How can a binder cover exposed hydrophobic side chains while also satisfying the acidic groups around them? That is the problem posed by this site on an ASCH domain-containing protein from Bacillota, where aromatic residues and glycine-containing loops lie among many glutamates. The binder is a helical minibinder of 86 residues. All structures and binding effects described here come from computation, not measurement.

Target sequence: MNAQQMWNQFAAQNQITVTEYQSWAFGAFADELAELVLKGMKTGTSSAYPLYEAENEALPKAGDYSVILDSKDEAVCIIQTINVSIVPFREVKEEHAAKEGEGDGSLEYWRKVHVEFFKKCLSEEGKQFDEDMPVVCEEFKLVYVP

Starting binder: MSEEELRRIPPDEEGFRRIVRRVEELYQRAKTAPLEEAQEMALEVMRLMRRLRQFEDEDNREAFREAKEIQRGFRYLFGGAVIDRR

Folding the sequences together gives this model.
Amino acid sequence: MNAQQMWNQFAAQNQITVTEYQSWAFGAFADELAELVLKGMKTGTSSAYPLYEAENEALPKAGDYSVILDSKDEAVCIIQTINVSIVPFREVKEEHAAKEGEGDGSLEYWRKVHVEFFKKCLSEEGKQFDEDMPVVCEEFKLVYVP
Amino acid sequence: MSEEELRRIPPDEEGFRRIVRRVEELYQRAKTAPLEEAQEMALEVMRLMRRLRQFEDEDNREAFREAKEIQRGFRYLFGGAVIDRR
């Protein structure tokens, strides 16, 4: 089913009056990461704060709904953002890294993979990464599985 | 596309659609690509979106919103989860 069909089912069954939601697939490993969300192993994600400013985008906020898509653009589940924290990269905690559910769930793994990508993204905007770069740390919960 | 190639795309409706098509193409390819390739596609999407913002108006708001949703997925990249698929 597509995102709108799943949203309509969710909204009708749960008497949701909010009409705004986002739909998206993870940018890499879309099927694998969606499965981690379904299993409850992935309840968090991260993004680079400077990119929101560069792109003139609103920060995520608690209460936001997202329909997660697979590699075929079919809806998998719906999540709701429950917490948003902005912290320096050096201060991201092991608890958050575990919520991302990727690799072995360790902070060391999380730091390794995020440093490389954050550096590339900031460089694309003419910015330099350092350990003080603000990270947008999101926590979310699974609210619908068909 | 490079920044120089993007500057050559006319700031009109056809140019807008060409950029959106490229964003959509990268989106479809990246979802099953190896991590390093998906990261390079994400960086290209960043360049495409910078150019696309120069065309934004009321008539193309829906298509622009869809492209932004694609970019959001790339923003949440991941650790190339060494998700063992064996």

Every substitution is in the binder. Each variant is made from, and compared with, the best design so far, initially the starting design.

Does binding go down after Met46Arg and Phe74Leu? Met46, in helix 3, rests against target Cys121, Glu124 and Glu125, while Phe74, in helix 4, covers target Gly27.

Prediction: Yes, it goes down, and the starting design stays. Arg46 forms salt bridges with target Glu55 and Glu125, but Leu74 only grazes Gly27. Losing an aromatic ring over the glycine may outweigh the new charge pairs, though the two effects cannot be separated.

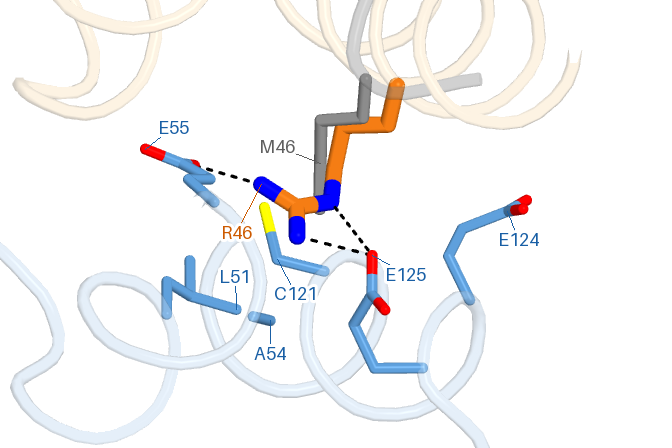
Met46Arg near target Glu55, Cys121, Glu124 and Glu125, with the old side chain gray, the new one orange and target residues blue. Only one of the repeated predictions is pictured each time, with dashes for its possible hydrogen bonds; the text counts only contacts that most of the models share.

What is the binding outcome of Gln28Arg with Met46Phe? Gln28, in helix 2, hydrogen-bonds to target Asp73, and Met46 lies against the target helix bearing Cys121.

Prediction: A reduction, so neither is kept. Arg28 has no steady partner, and Phe46 turns to target Leu51 and Phe117. Binder Lys31 and Arg50 each lose a hydrogen bond to the target backbone. The new hydrophobic packing may not repay the lost polar contacts.

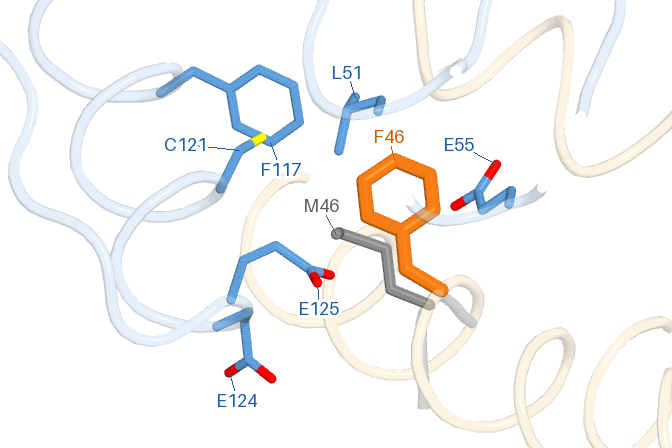
Met46Phe with target Leu51, Phe117, Cys121 and Glu125.

Plainly, do Tyr76Phe and Arg85Glu help or harm binding? Tyr76, in helix 4, sits against target Trp24, Thr45 and Ser47 and hydrogen-bonds to Glu138. Arg85, in the binder's tail, has no steady contact.

Prediction: Neither, really, and the pair is left behind. Phe76 loses the hydrogen bond but packs against target Trp24, Phe26 and Thr45, while Glu85 stays free. This suggests that the ring matters more than its hydroxyl.

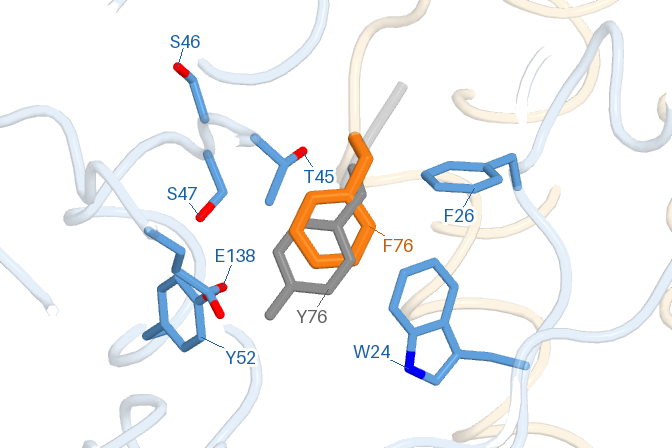
Tyr76Phe among target Trp24, Phe26, Thr45 and Glu138.

What do Leu35Pro and Gln71Tyr mean for target engagement? Leu35, early in helix 3, touches target Phe29, and Gln71, in helix 4, hydrogen-bonds to target Glu55.

Prediction: Probably much weaker engagement, and both are dropped. Neither new residue holds a contact, the binder shifts, and its Tyr27 and Lys31 lose hydrogen bonds to the target. Removing hydrophobic and polar supports together may unsettle the fit.

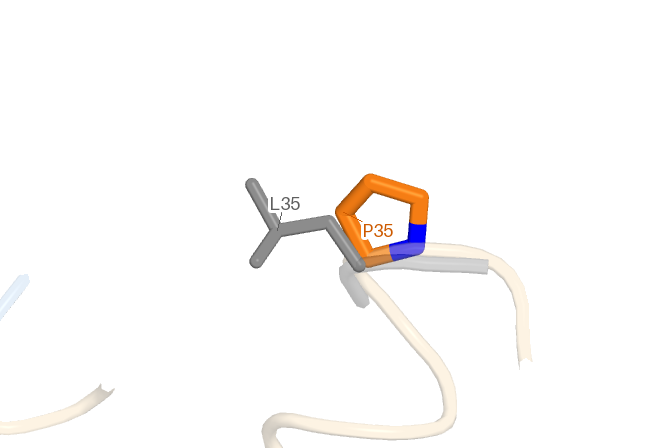
Leu35Pro, with the old binder laid onto the new pose and no target residue close enough to draw.

Does binding fall with Phe78Trp and Ile83Thr? Both positions are in helix 4, where Phe78 only brushes target Leu33 and Glu102, and Ile83 skims target Glu32.

Prediction: No, it stays level, and the variant is not adopted. Trp78 settles among target Ala48, Leu51, Phe117, Phe118 and Cys121, while Thr83 makes only glancing contacts. The contacts do not explain why the extra packing brings no gain.

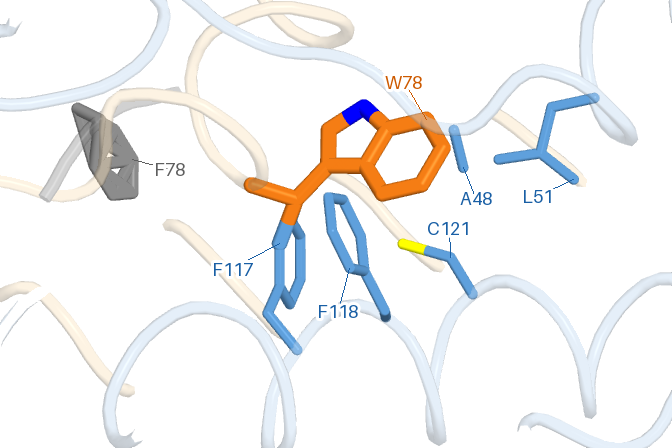
Phe78Trp near target Leu51, Phe117 and Phe118, with the old binder laid onto the new pose.

What becomes of binding with Leu35Ile and Glu69Pro? Leu35 leans on target Phe29, and Glu69, in helix 4, just reaches target Ser23 and Trp24.

Prediction: No meaningful shift, so the starting design remains. Ile35 still meets Phe29, and Pro69 has no lasting contact. One branched hydrocarbon apparently serves as well as another against this ring.

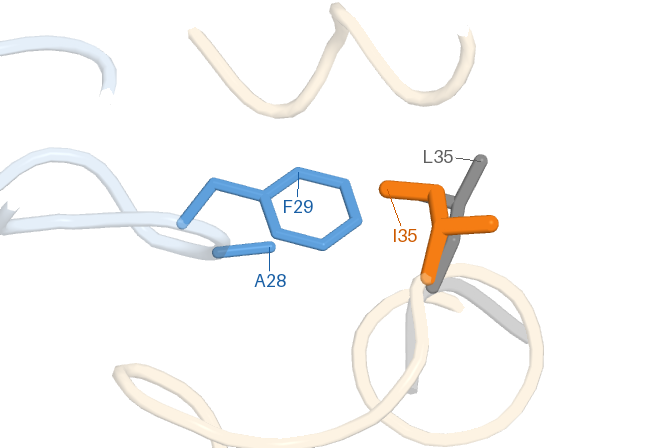
Leu35Ile beside target Ala28 and Phe29.

Do Lys31Asn, Phe74Tyr and Arg75Glu help or harm? Lys31, in helix 2, forms a salt bridge with target Asp73 and hydrogen-bonds to the target backbone at Ala30 and Ser71. In helix 4, Phe74 covers target Gly27, and Arg75 touches target Ser47 and Tyr52 while pairing with Glu55.

Prediction: They harm binding greatly and are discarded. The binder takes a different pose, with Asn31 and Tyr74 disengaged and Glu75 near the like charge of target Glu57. Losing two positive partners for an acidic surface is a plausible cause.

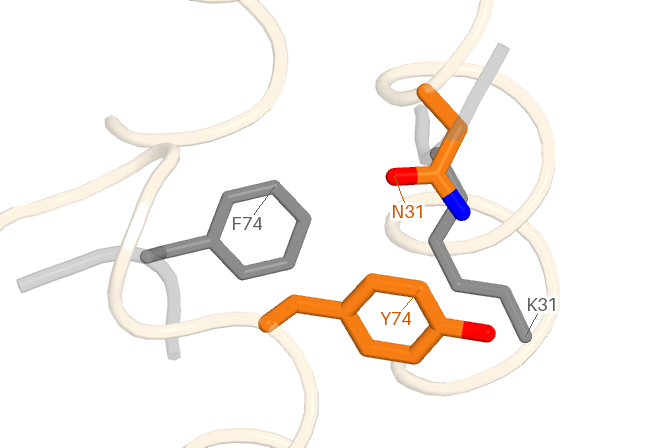
Lys31Asn and Phe74Tyr, with the old binder superimposed on the new pose.

What follows for engagement from Ala30Ile and Ala38Phe? Ala30, in helix 2, lightly touches target Gly27 and Ala28, and Ala38, in helix 3, sits against Ala28.

Prediction: Probably far weaker engagement, so the alanines stay. Ile30 remains marginal and Phe38 reaches target Gly27, Ala28 and Phe117, but the pose shifts and binder Leu35 leaves target Phe29. There may be too little room beside this loop for the added bulk.

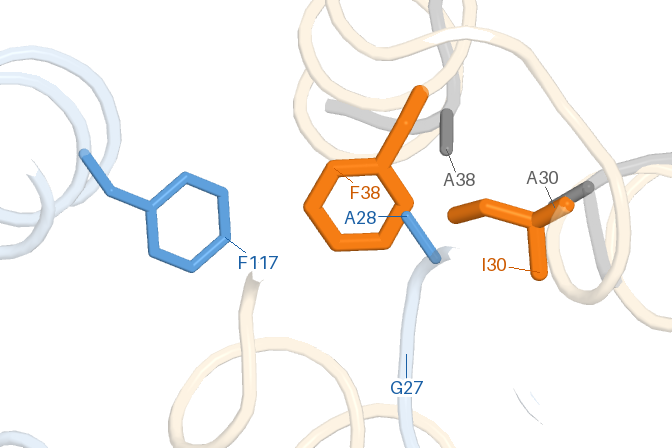
Ala38Phe and Ala30Ile with target Gly27, Ala28 and Phe117.

Is binding lower after Leu35Asn and Glu69Ile? Leu35 contacts target Phe29, whereas Glu69 hardly meets target Ser23 and Trp24.

Prediction: Yes, far lower, and the variant is set aside. It cannot be placed reliably on the target, so its contacts are unknown. Since position 69 tolerates proline, a polar residue replacing Leu35 is the likelier cause, though this is not isolated.

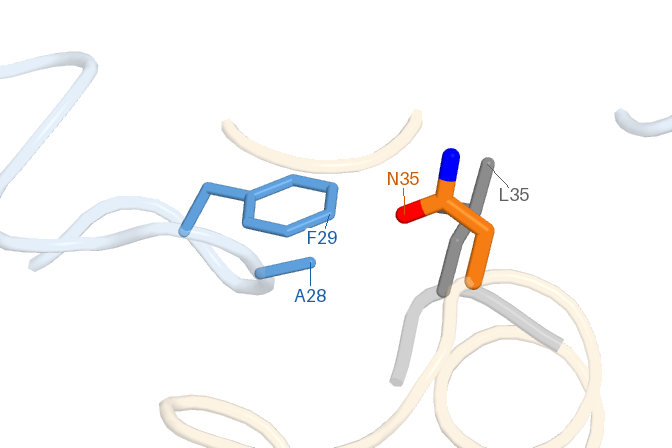
Leu35Asn near target Ala28 and Phe29, with the variant laid onto the earlier design's pose.

What is the outcome of Met46Gln, Phe78Ala and Gly80Ser? Met46 lies on target Cys121, Glu124 and Glu125. In helix 4, Phe78 grazes target Leu33 and Glu102, and Gly80 grazes target Phe29 and Tyr109.

Prediction: An improvement, making this the best design so far. Gln46 hydrogen-bonds to target Glu125 and the Cys121 backbone, Ala78 fits against target His114 and Phe117, and Ser80 makes only light contacts. An amide may suit this polar edge, and a small residue may let helix 4 seat closely, but the credit belongs to the set.

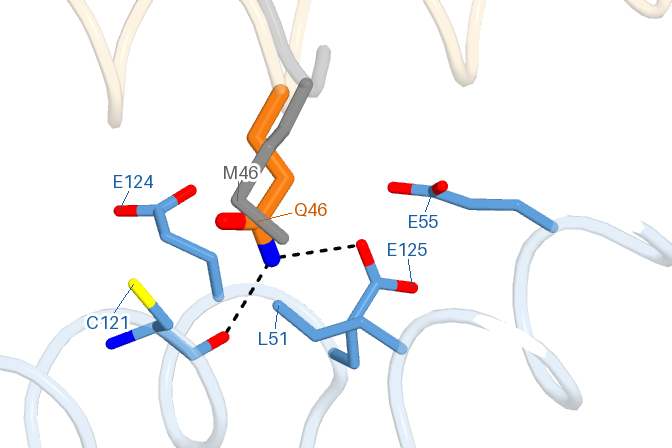
Met46Gln with target Cys121, Glu124 and Glu125.

Put simply, do Lys31Phe and Lys68Asp help or harm? Lys31 holds target Asp73 and the backbone at Phe29, Ala30 and Ser71. Lys68, in helix 4, forms a salt bridge with target Glu57.

Prediction: They harm binding severely, and both lysines are retained. The binder adopts another pose, Phe31 finds no steady partner, and Asp68 lies near target Glu125. Lost salt bridges and added repulsion probably both contribute.

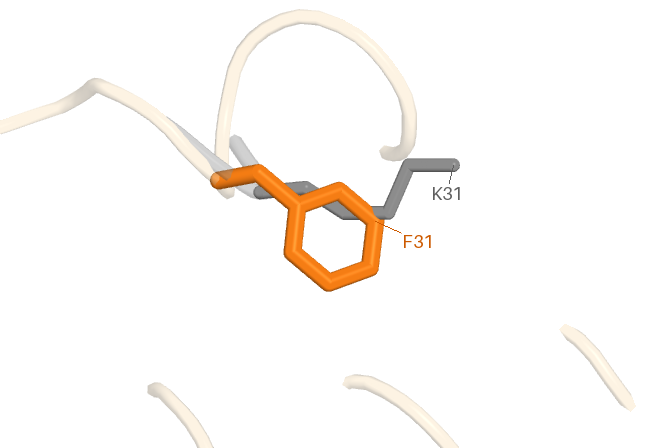
Lys31Phe, with the old binder overlaid on the new pose.

How does engagement respond to Lys31Val, Arg72Met and Arg85Tyr? Lys31 bonds to target Asp73 and Ser71. Arg72, in helix 4, hydrogen-bonds to target Gln22 and lies on Trp24, while Arg85 brushes target Gly103.

Prediction: Probably much weaker engagement, and none is carried forward. No reliable pose emerges. Every variant that replaces Lys31 fares far worse, which points to this lysine as an anchor, although each also carries other substitutions.

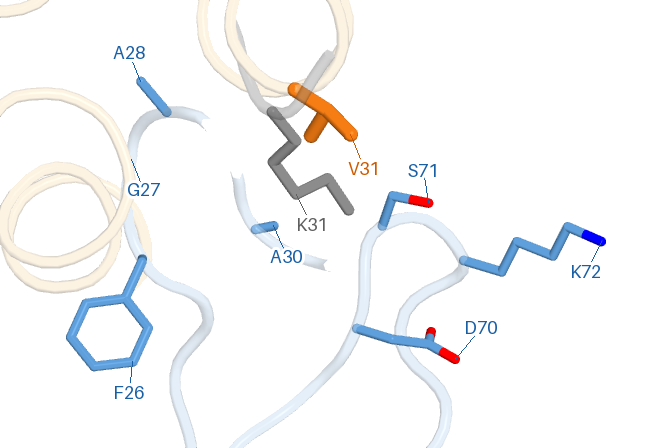
Lys31Val near target Ala30 and Ser71, with the variant laid onto the earlier design's pose.

Does binding go down after Pro34Ser and Gln39Phe? Pro34, in the loop before helix 3, has no steady target contact, and Gln39, within that helix, touches target Phe117.

Prediction: No, it goes up instead, and both join the best design so far. Phe39 spreads over target Val113, Glu116 and Phe117, while Ser34 stays unengaged. Binder Glu69 gains a hydrogen bond to target Ser23, though Lys31 loses its backbone bonds to target Phe29 and Ala30. Broader aromatic packing is the likely benefit, but the altered loop could contribute.

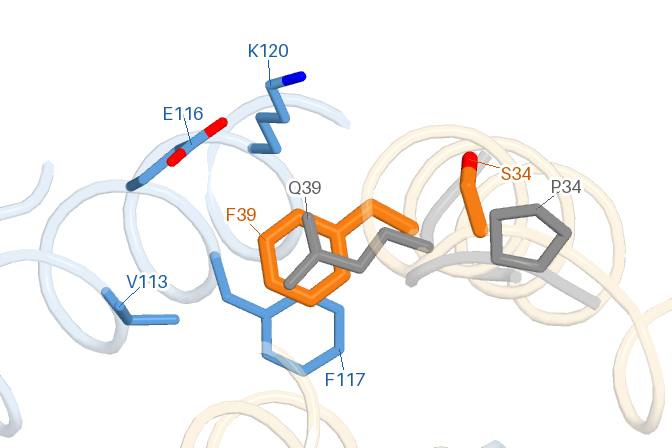
Gln39Phe and Pro34Ser with target Val113, Glu116 and Phe117.

What happens to binding with Gln71Asn and Ser80Lys? In helix 4, Gln71 hydrogen-bonds to target Glu55, and Ser80 now bonds to the backbone of target Ala28 and touches Phe29.

Prediction: A reduction, so neither is taken up. Asn71 keeps the Glu55 bond. Lys80 trades serine's contacts for a backbone hydrogen bond to target Tyr109, and binder Phe39, Ala78 and Ala81 all lose target Val113. A long side chain may fit poorly at position 80.

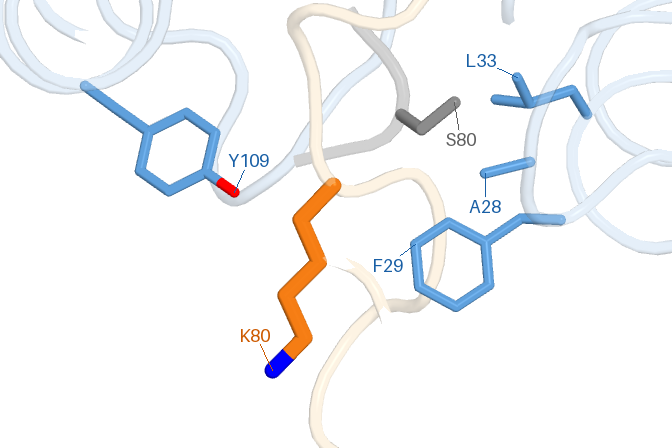
Ser80Lys among target Ala28, Phe29, Leu33 and Tyr109.

Are Arg72Lys and Val82Ala a help or a harm? Both lie in helix 4, where Arg72 contacts target Gln22 and Trp24, and Val82 rests on target Gly101.

Prediction: A help, and both are carried forward. Lys72 keeps the packing without arginine's hydrogen bond to Gln22. Ala82 still meets Gly101 and adds a backbone hydrogen bond to target Glu102, while binder Arg53 gains bonds to target Glu55 and Glu57. The smaller alanine may allow a closer approach to the loop, though neither substitution is tested alone.

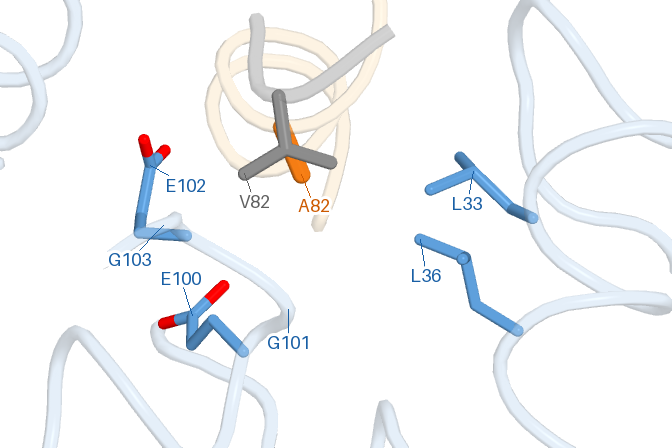
Val82Ala beside target Gly101, Glu102 and Gly103.

What consequence do Leu43Tyr and Ala81Ser have for engagement? Leu43, in helix 3, lies along target Lys120, Cys121 and Glu124, and Ala81, in helix 4, meets target Tyr109 and Val113.

Prediction: Probably no change, and the pair is not kept. Tyr43 adds contact with target Phe117 and Ser81 hydrogen-bonds to target Glu102, but binder Glu40 loses its salt bridge to target Lys120. Gains and losses may cancel.

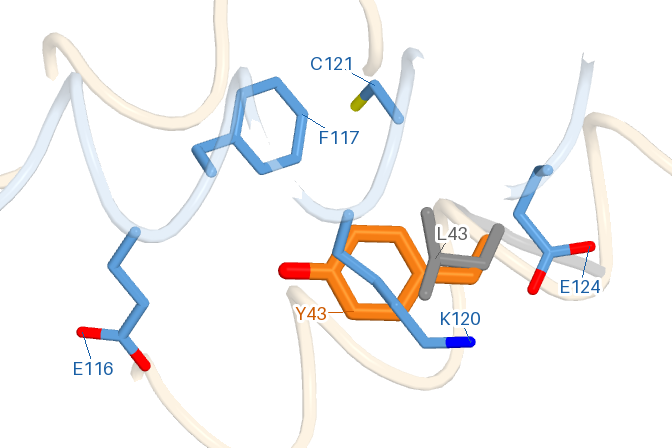
Leu43Tyr with target Phe117, Lys120, Cys121 and Glu124.

Which design comes out best overall? It combines Pro34Ser, Gln39Phe, Met46Gln, Arg72Lys, Phe78Ala, Gly80Ser and Val82Ala. Its interface is modelled with confidence, and it is predicted to bind far better than the start.

Final binder: MSEEELRRIPPDEEGFRRIVRRVEELYQRAKTASLEEAFEMALEVQRLMRRLRQFEDEDNREAFREAKEIQKGFRYLAGSAAIDRR

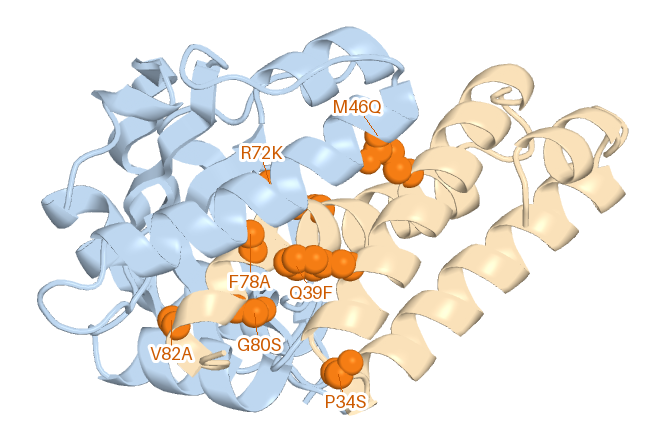
The final complex, with the target pale blue, the binder pale orange and side chains that differ from the start as orange spheres.

What does this target want from a binder? The predictions favor positive side chains facing its acids: Lys31 at target Asp73, Arg47 and Arg50 at target Glu124 and Glu125, and Arg53, Lys68 and Arg75 around target Glu55 and Glu57. They also favor hydrophobic cover, with leucine or isoleucine at binder position 35 against target Phe29, Phe39 and Leu77 against target Phe117, Phe74 over target Gly27, and an aromatic ring at position 76 beside target Trp24. The best combination places a hydrogen-bonding glutamine at binder position 46 and small residues at 78, 80 and 82.

The predictions disfavor replacing binder Lys31, putting acids at 68 or 75, using proline or asparagine at 35, and adding bulk at 30 and 38 together or lysine at 80. Because the substitutions come in groups, each preference for a single position remains an inference.